# Designing a minibinder against a Thermoprotei lipoate–protein ligase

The starting design was an 87-residue minibinder that set its strands against a lipoate–protein ligase from Thermoprotei. All structures and outcomes here were computed, not measured.

Target sequence: MNNSIKKSITHRVPGGKTLKIDAEFKDDVIVDIVISGDFFAYPEEGIEMLENDLKGKTINEAIRIIDDYRDKIELLGISLDNIKNLLIEIFRGES

Starting binder: EPIYDLVLVNGKRFKLKKNGKLIAYAKAKLDSDGIPIESEVFLSDDLPVGAELEMNFIDLNGVVKKIKATVKSRKGNEVIFQFELIQ

Predicted structure:
């Protein structure tokens, strides 16, 4: 058994939009991440771009990358802070 | 003509579009031939359990295939679709 851990969290943001994060961690490193939900991103490919940038990063690096994305994408129905906070939550194992 | 498009991105993500407009990002689940099997999709559309609809599936190469999507289960806006190839 490899020593990675898969975690998932679903959160309904006020206003009726849903954000789901599926992440796999090895220690503090994001091995893989999928961000799902019924929100909009502009540009549309911005979520794929973010996922690719987060892959292989430590949680601390990921936090900084997500913050930098406020200049790269516009989200409607969720926020970058929603993504950041849920990622921290599933990394810490808070439930 | 189908009003939904299921677009495969990066082999691990579906984008669901309705009348050309993106409405959801979802995790992909594919069979060994690259055909959609199932997906959890969050949407507000009124699609009850057992509803069947035709979608255009667009693969990584841009090839369009017709699939049937069946609502397997639903809790609020969380819909579980099952898919099967039509052509």
């Amino acid at each position: 058994m490899n020593n990675s851990i898969k975690k998932s969290i679903t959160h309904r943001v006020p206003g009726g939009k849903t954000l789901k994060i599926d992440a796999e961690f090895k220690d503090d490193v994001i091995v893989d991440i999928v961000i799902s939900g019924d929100f909009f991103a502009y540009p549309e490919e911005g979520i794929e771009m973010l996922e690719n940038d987060l892959k292989g990063k430590t949680i601390n690096e990921a936090i900084r990358i997500i913050d930098d994305y406020r200049d790269k994408i516009e989200l409607l129905g969720i926020s970058l802070d929603n993504i950041k906070n849920l990622l921290i939550e599933i990394f810490r194992g808070e439930s | 003509e189908p009003i939904y498009d299921l677009v495969l991105v990066n082999g691990k993500r579906f984008k669901l579009k309705k009348n050309g407009k993106l409405i959801a990002y979802a995790k992909a689940k594919l069979d060994s031939d690259g055909i959609p099997i199932e997906s959890e999709v969050f949407l507000s559309d009124d699609l009850p359990v057992g509803a069947e609809l035709e979608m255009n599936f667009i693969d990584l190469n841009g090839v369009v295939k017709k699939i049937k999507a069946t609502v397997k289960s639903r809790k609020g806006n969380e819909v579980i679709f099952q898919f099967e190839l039509i052509q």

The binder's third strand made a backbone hydrogen bond from Y25 to target G37. Its second strand offered basic side chains to target E44, E48 and E51, while its fourth lay against the target's strands around T18 and K20.

Below, residues belong to the binder unless labelled as the target's, and the parent sequence means the best design up to that point.

## Candidate 1: N10→D + I23→R + A24→L

N10 only grazed target E48, and I23 and A24 sat lightly against target D38, with A24 also near target G37. Predicted binding was much weaker, and no reliable binding mode emerged. Crowding beside the paired strands is plausible, but the mutations cannot be separated.

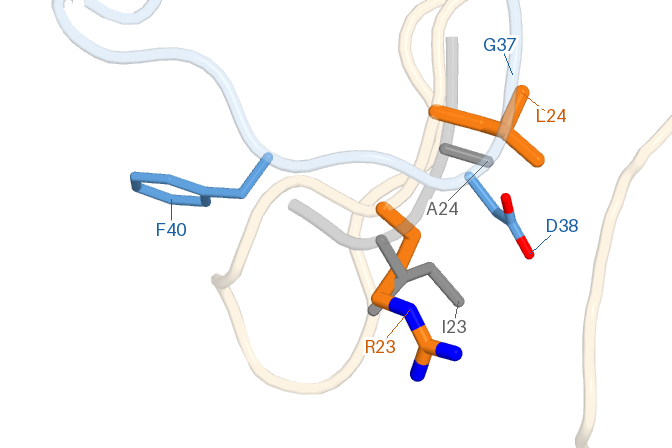
I23→R and A24→L near target G37, D38 and F40, with old side chains gray, new ones orange and target residues blue. Dashes in these pictures mark polar contacts in a single prediction; the description keeps to bonds found in a majority of the models.

## Candidate 2: L22→V + Y25→R + E78→R

L22 rested on target E44. Besides pairing with target G37, Y25 lay against target F39, A41 and I47 and hydrogen-bonded to the target E44 backbone. E78 had no lasting contact.

The combination was predicted to improve binding and became the parent sequence. R25 kept both hydrogen bonds and the target I47 contact, and formed a salt bridge to target E48 as K15 lost its own. V22 still met target E44, and R78 stayed clear. Arginine plausibly suits this partly greasy, partly acidic site, though it was not tested alone.

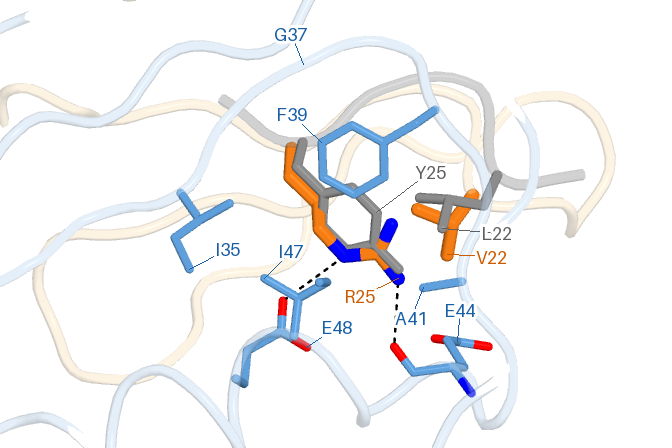
Y25→R and L22→V with target G37, E44, I47 and E48.

## Candidate 3: A24→R

A24 brushed target G37 and D38. The mutation was expected to hurt badly. R24 pressed against target D38 without a salt bridge, and R25 lost its bridge to target E48. As with candidate 1, a larger residue here may have disturbed the neighboring strand pairing.

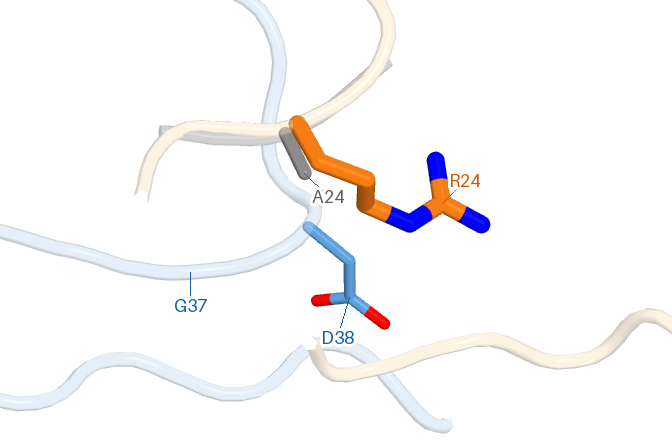
A24→R beside target G37 and D38.

## Candidate 4: R13→I + K17→A + K27→R

R13 formed salt bridges with target D32 and E51 and hydrogen-bonded to the target I33 backbone. K17 paired with target E44, and K27 leaned on target V34.

The set was predicted to be tolerated, with no clear gain, so the parent sequence stayed. I13 and A17 gave up those polar contacts, while R27 remained on target V34. New bonds, including K15 to target E48 and R25 to the target I35 backbone, may have compensated.

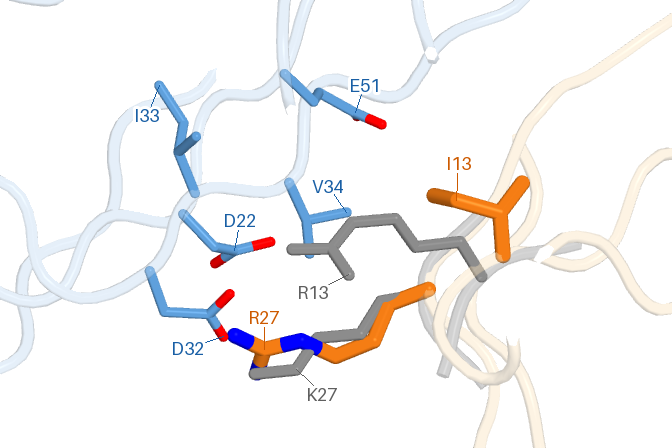
R13→I and K27→R near target D22, D32, V34 and E51.

## Candidate 5: K27→Y

K27 lay across target V34 in the parent sequence. With tyrosine, predicted binding was far weaker. Y27 left that valine and only skimmed target S36, and K21 came off target F40. The site may prefer a flexible, basic chain to a rigid ring.

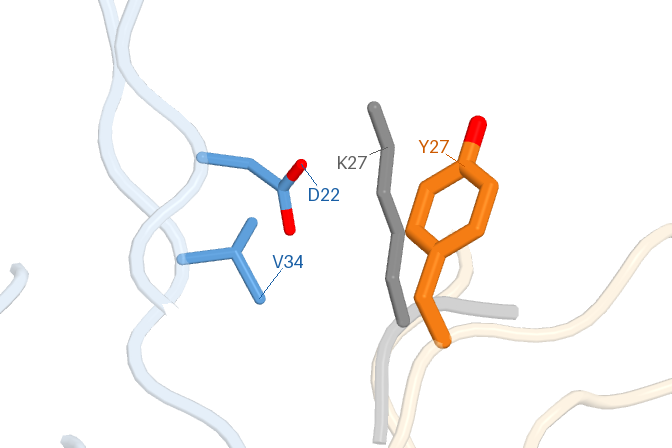
K27→Y with target D22 and V34.

## Candidate 6: R25→K

R25 linked target G37, E44, I47 and E48. Lysine was predicted to be severely damaging, leaving no dependable model of the complex. Charge alone was evidently insufficient. Arginine's reach and flat, hydrogen-bonding tip probably mattered, features partly shared by the original tyrosine.

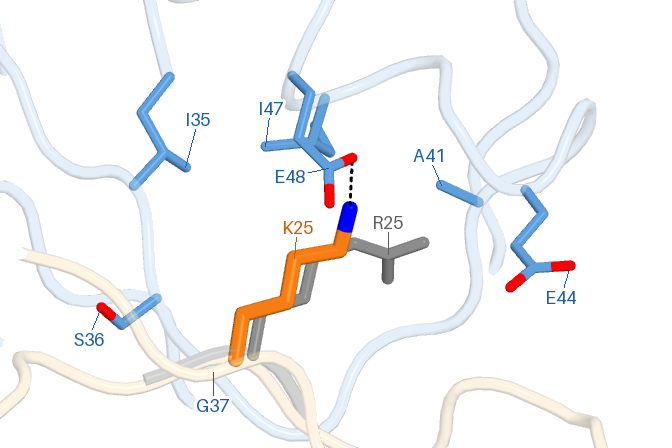
R25→K among target G37, E44, I47 and E48.

## Candidate 7: N10→E + K21→E + S44→A

N10 faintly touched target N52, K21 rested on target F40, and S44 had no persistent partner. Predicted binding was stronger, and this became the parent sequence.

E21 kept target F40 and added a hydrogen bond to target Y42. E10 made no stable contact, while A44 grazed target K17 and D38. The new bond is a reasonable explanation, but no mutation was isolated.

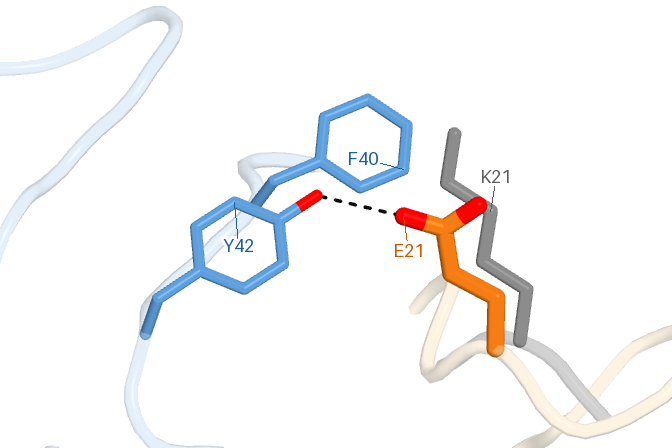
K21→E beside target F40 and Y42.

## Candidate 8: A26→F

A26 made only glancing contact with target S36. Phenylalanine was predicted to be advantageous and was carried forward. F26 itself hardly touched the target either, but R25 now packed against target F39 and K15 regained its bridge to target E48. The benefit may have been indirect, through steadying the strand.

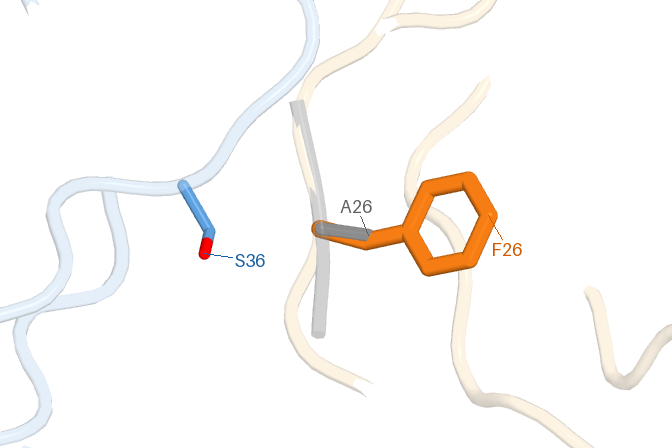
A26→F near target S36.

## Candidate 9: E40→Q

E40 formed a salt bridge with target K20. Glutamine was predicted to impair binding sharply. Q40 scarcely met the lysine, and R25 lost target F39. Since the side chains are similar in size, the missing charge was the likely cause.

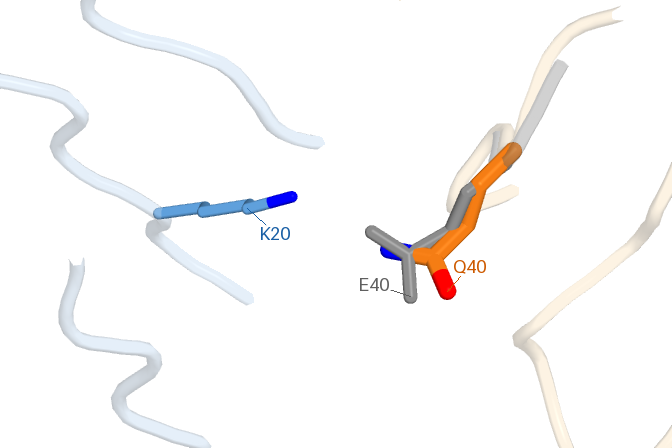
E40→Q opposite target K20.

## Candidate 10: V22→T

V22 nestled against target E44. Threonine was expected to hurt, even though T22 hydrogen-bonded to that glutamate. The bond perhaps failed to repay the cost of taking polar groups out of water, a smaller problem for valine or the earlier leucine.

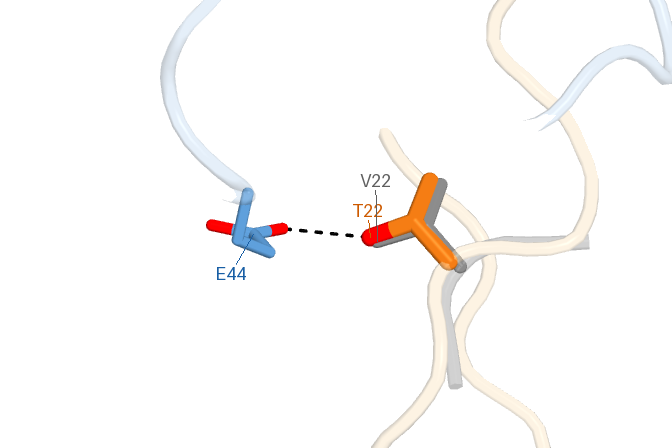
V22→T against target E44.

## Candidate 11: F42→N

F42 spread across target T10, T18, K20 and D38. Predicted binding was weaker with asparagine. N42 retained only target T18, and the salt bridge from E40 to target K20 disappeared. The ring probably both covered this patch and helped position the lysine.

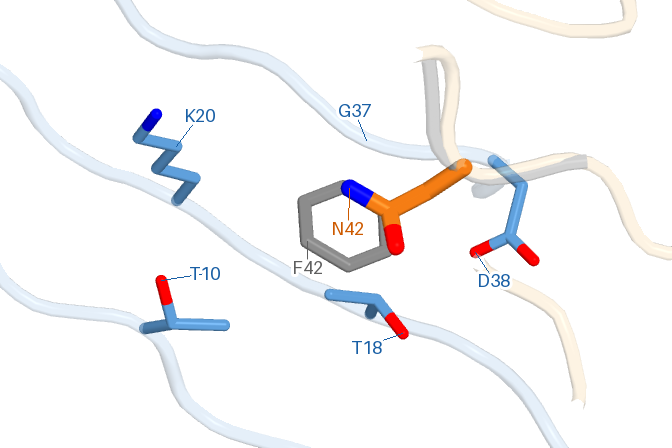
F42→N over target T10, T18, K20 and D38.

## Candidate 12: R25→Q + E40→K + F42→Q

R25 reached target E48, E40 paired with target K20, and F42 covered the patch around target T18. Replacing them together was predicted to be highly damaging, and the binder found no convincing placement. Each position had already proved sensitive, and K40 would presumably repel target K20.

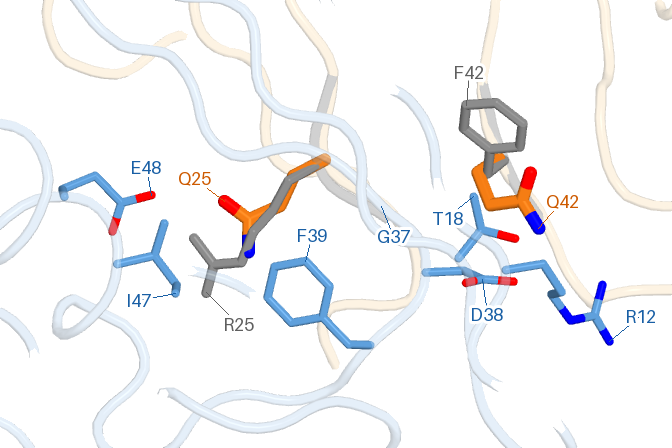
R25→Q and F42→Q, overlaid on the parent's pose, near target T18, D38, I47 and E48.

## Candidate 13: K17→V

K17 made a salt bridge to target E44. Valine was predicted to impair binding. V17 had no regular contact, and K15 lost its hold on target E48, although K27 gained a bridge to target D22. Losing charge pairs likely contributed, but alanine here was tolerated within candidate 4, so the K17 bridge was not always necessary.

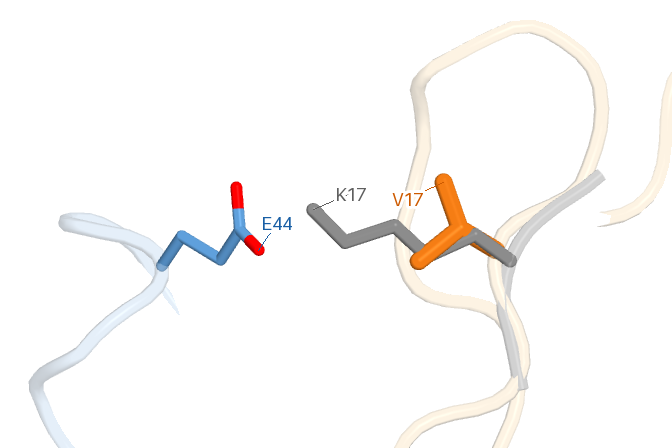
K17→V near target E44.

## Candidate 14: V9→A + F42→L + L43→R

V9 sat against target E48, F42 covered target T18 and its neighbors, and L43 brushed target D38. Predicted binding was much weaker, with no trustworthy arrangement of the complex. Shrinking the hydrophobic side chains could explain this, though R43 may share the blame.

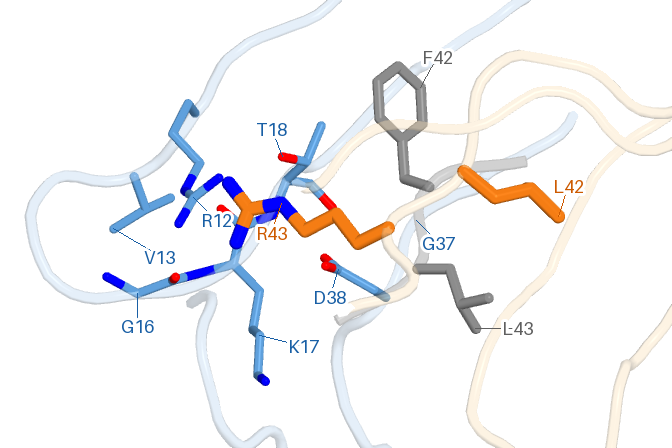
F42→L and L43→R, overlaid on the parent's pose, near target R12, T18 and D38.

## Candidate 15: K27→F + F42→E + L43→V

K27 now touched target D22 as well as V34, F42 occupied the target T18 patch, and L43 skimmed target D38. The trio was expected to hurt greatly, and no credible pose formed. Both a ring at position 27 and a polar residue at 42 echoed earlier setbacks, and E42 may also have been repelled by target D38.

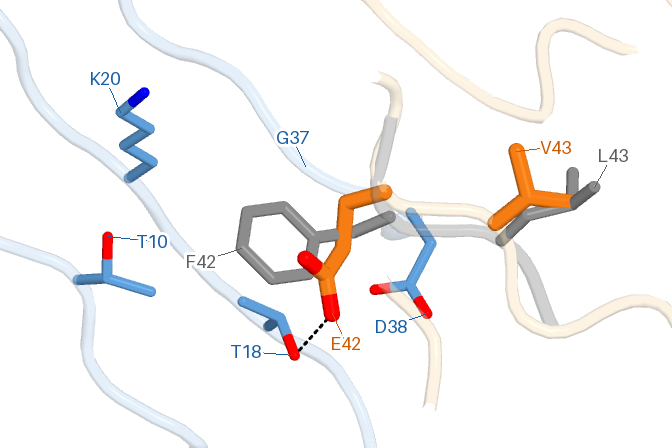
F42→E and L43→V around target T10, T18, K20 and D38.

## Candidate 16: F26→E

F26 lay just within reach of target S36. Glutamate was predicted to be very damaging. E26 gained a salt bridge to target K20, but R13 lost its bonds to target D32 and I33. The new charge may have shifted the binder or unsettled a strand that had accommodated nonpolar alanine and phenylalanine.

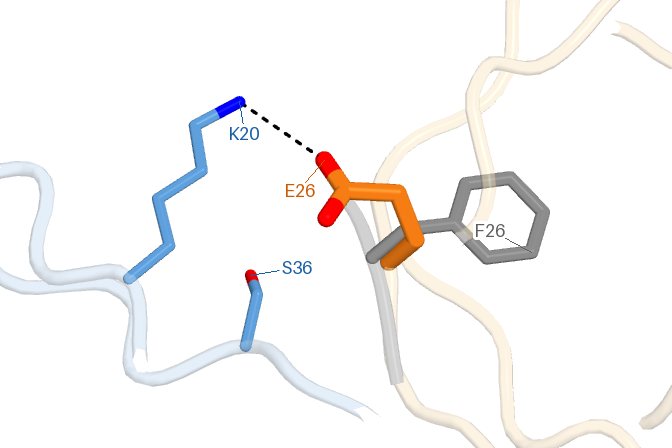
F26→E with target K20 and S36.

## Candidate 17: E21→K + R25→F + F42→Y

E21 hydrogen-bonded to target Y42, R25 bonded to target E44 and E48, and F42 contacted target T10, T18, K20 and D38. Predicted binding was far weaker.

K21 only grazed target F40. F25 kept the strand pairing and hydrophobic packing but lost the bonds to target E44 and E48, and binder Y42 no longer touched target K20. Lost polar contacts probably contributed, though their shares are unknown.

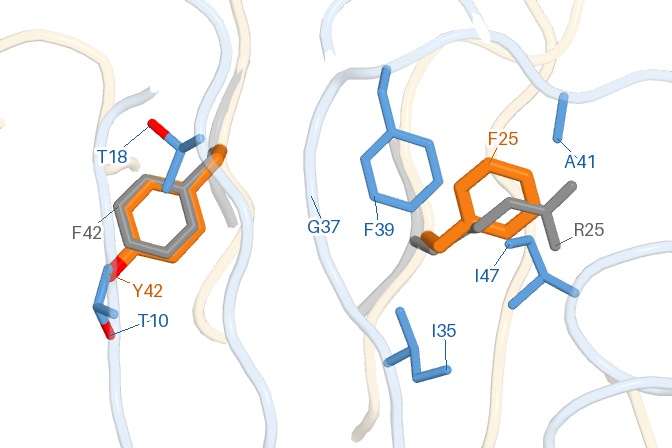
R25→F and F42→Y with target T10, T18, F39, A41 and I47.

## The final design

Candidate 8 was the best overall, carrying N10→E + K21→E + L22→V + Y25→R + A26→F + S44→A + E78→R. Its interface was confidently modelled, and its predicted binding was far stronger than the starting design's.

Final binder: EPIYDLVLVEGKRFKLKKNGEVIARFKAKLDSDGIPIESEVFLADDLPVGAELEMNFIDLNGVVKKIKATVKSRKGNRVIFQFELIQ

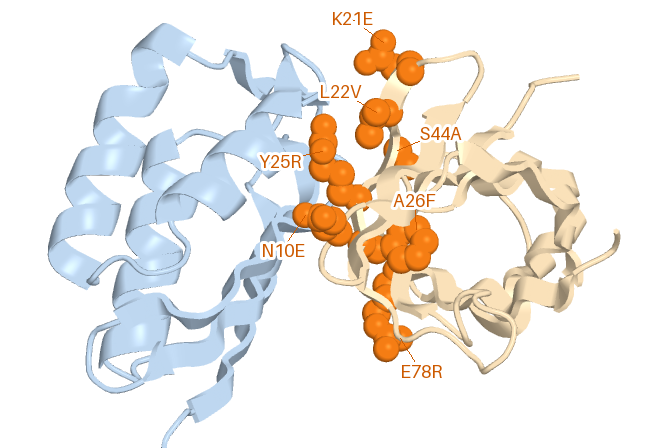
The final complex, with the target pale blue, the binder pale orange and side chains that differ from the start as orange spheres.

## What this target wants

The predictions favored a strand paired with target G37, with arginine at binder position 25 lying over target F39 and I47 and reaching E48. They also favored an acid at 40 for target K20, and phenylalanine at 42 over target T10 and T18.

Around that core, the preferred choices were a small residue at 24, nonpolar residues at 22 and 26, and a flexible base at 27. Glutamate at 21 and basic residues facing target E44, E48 and E51 had less clear-cut support.

The predictions argued against bulk at 24, rings at 27, lysine at 25 and removing the charge at 40. They also discouraged adding polar groups at 22 or 26, where even a new hydrogen bond or salt bridge came with weaker predicted binding.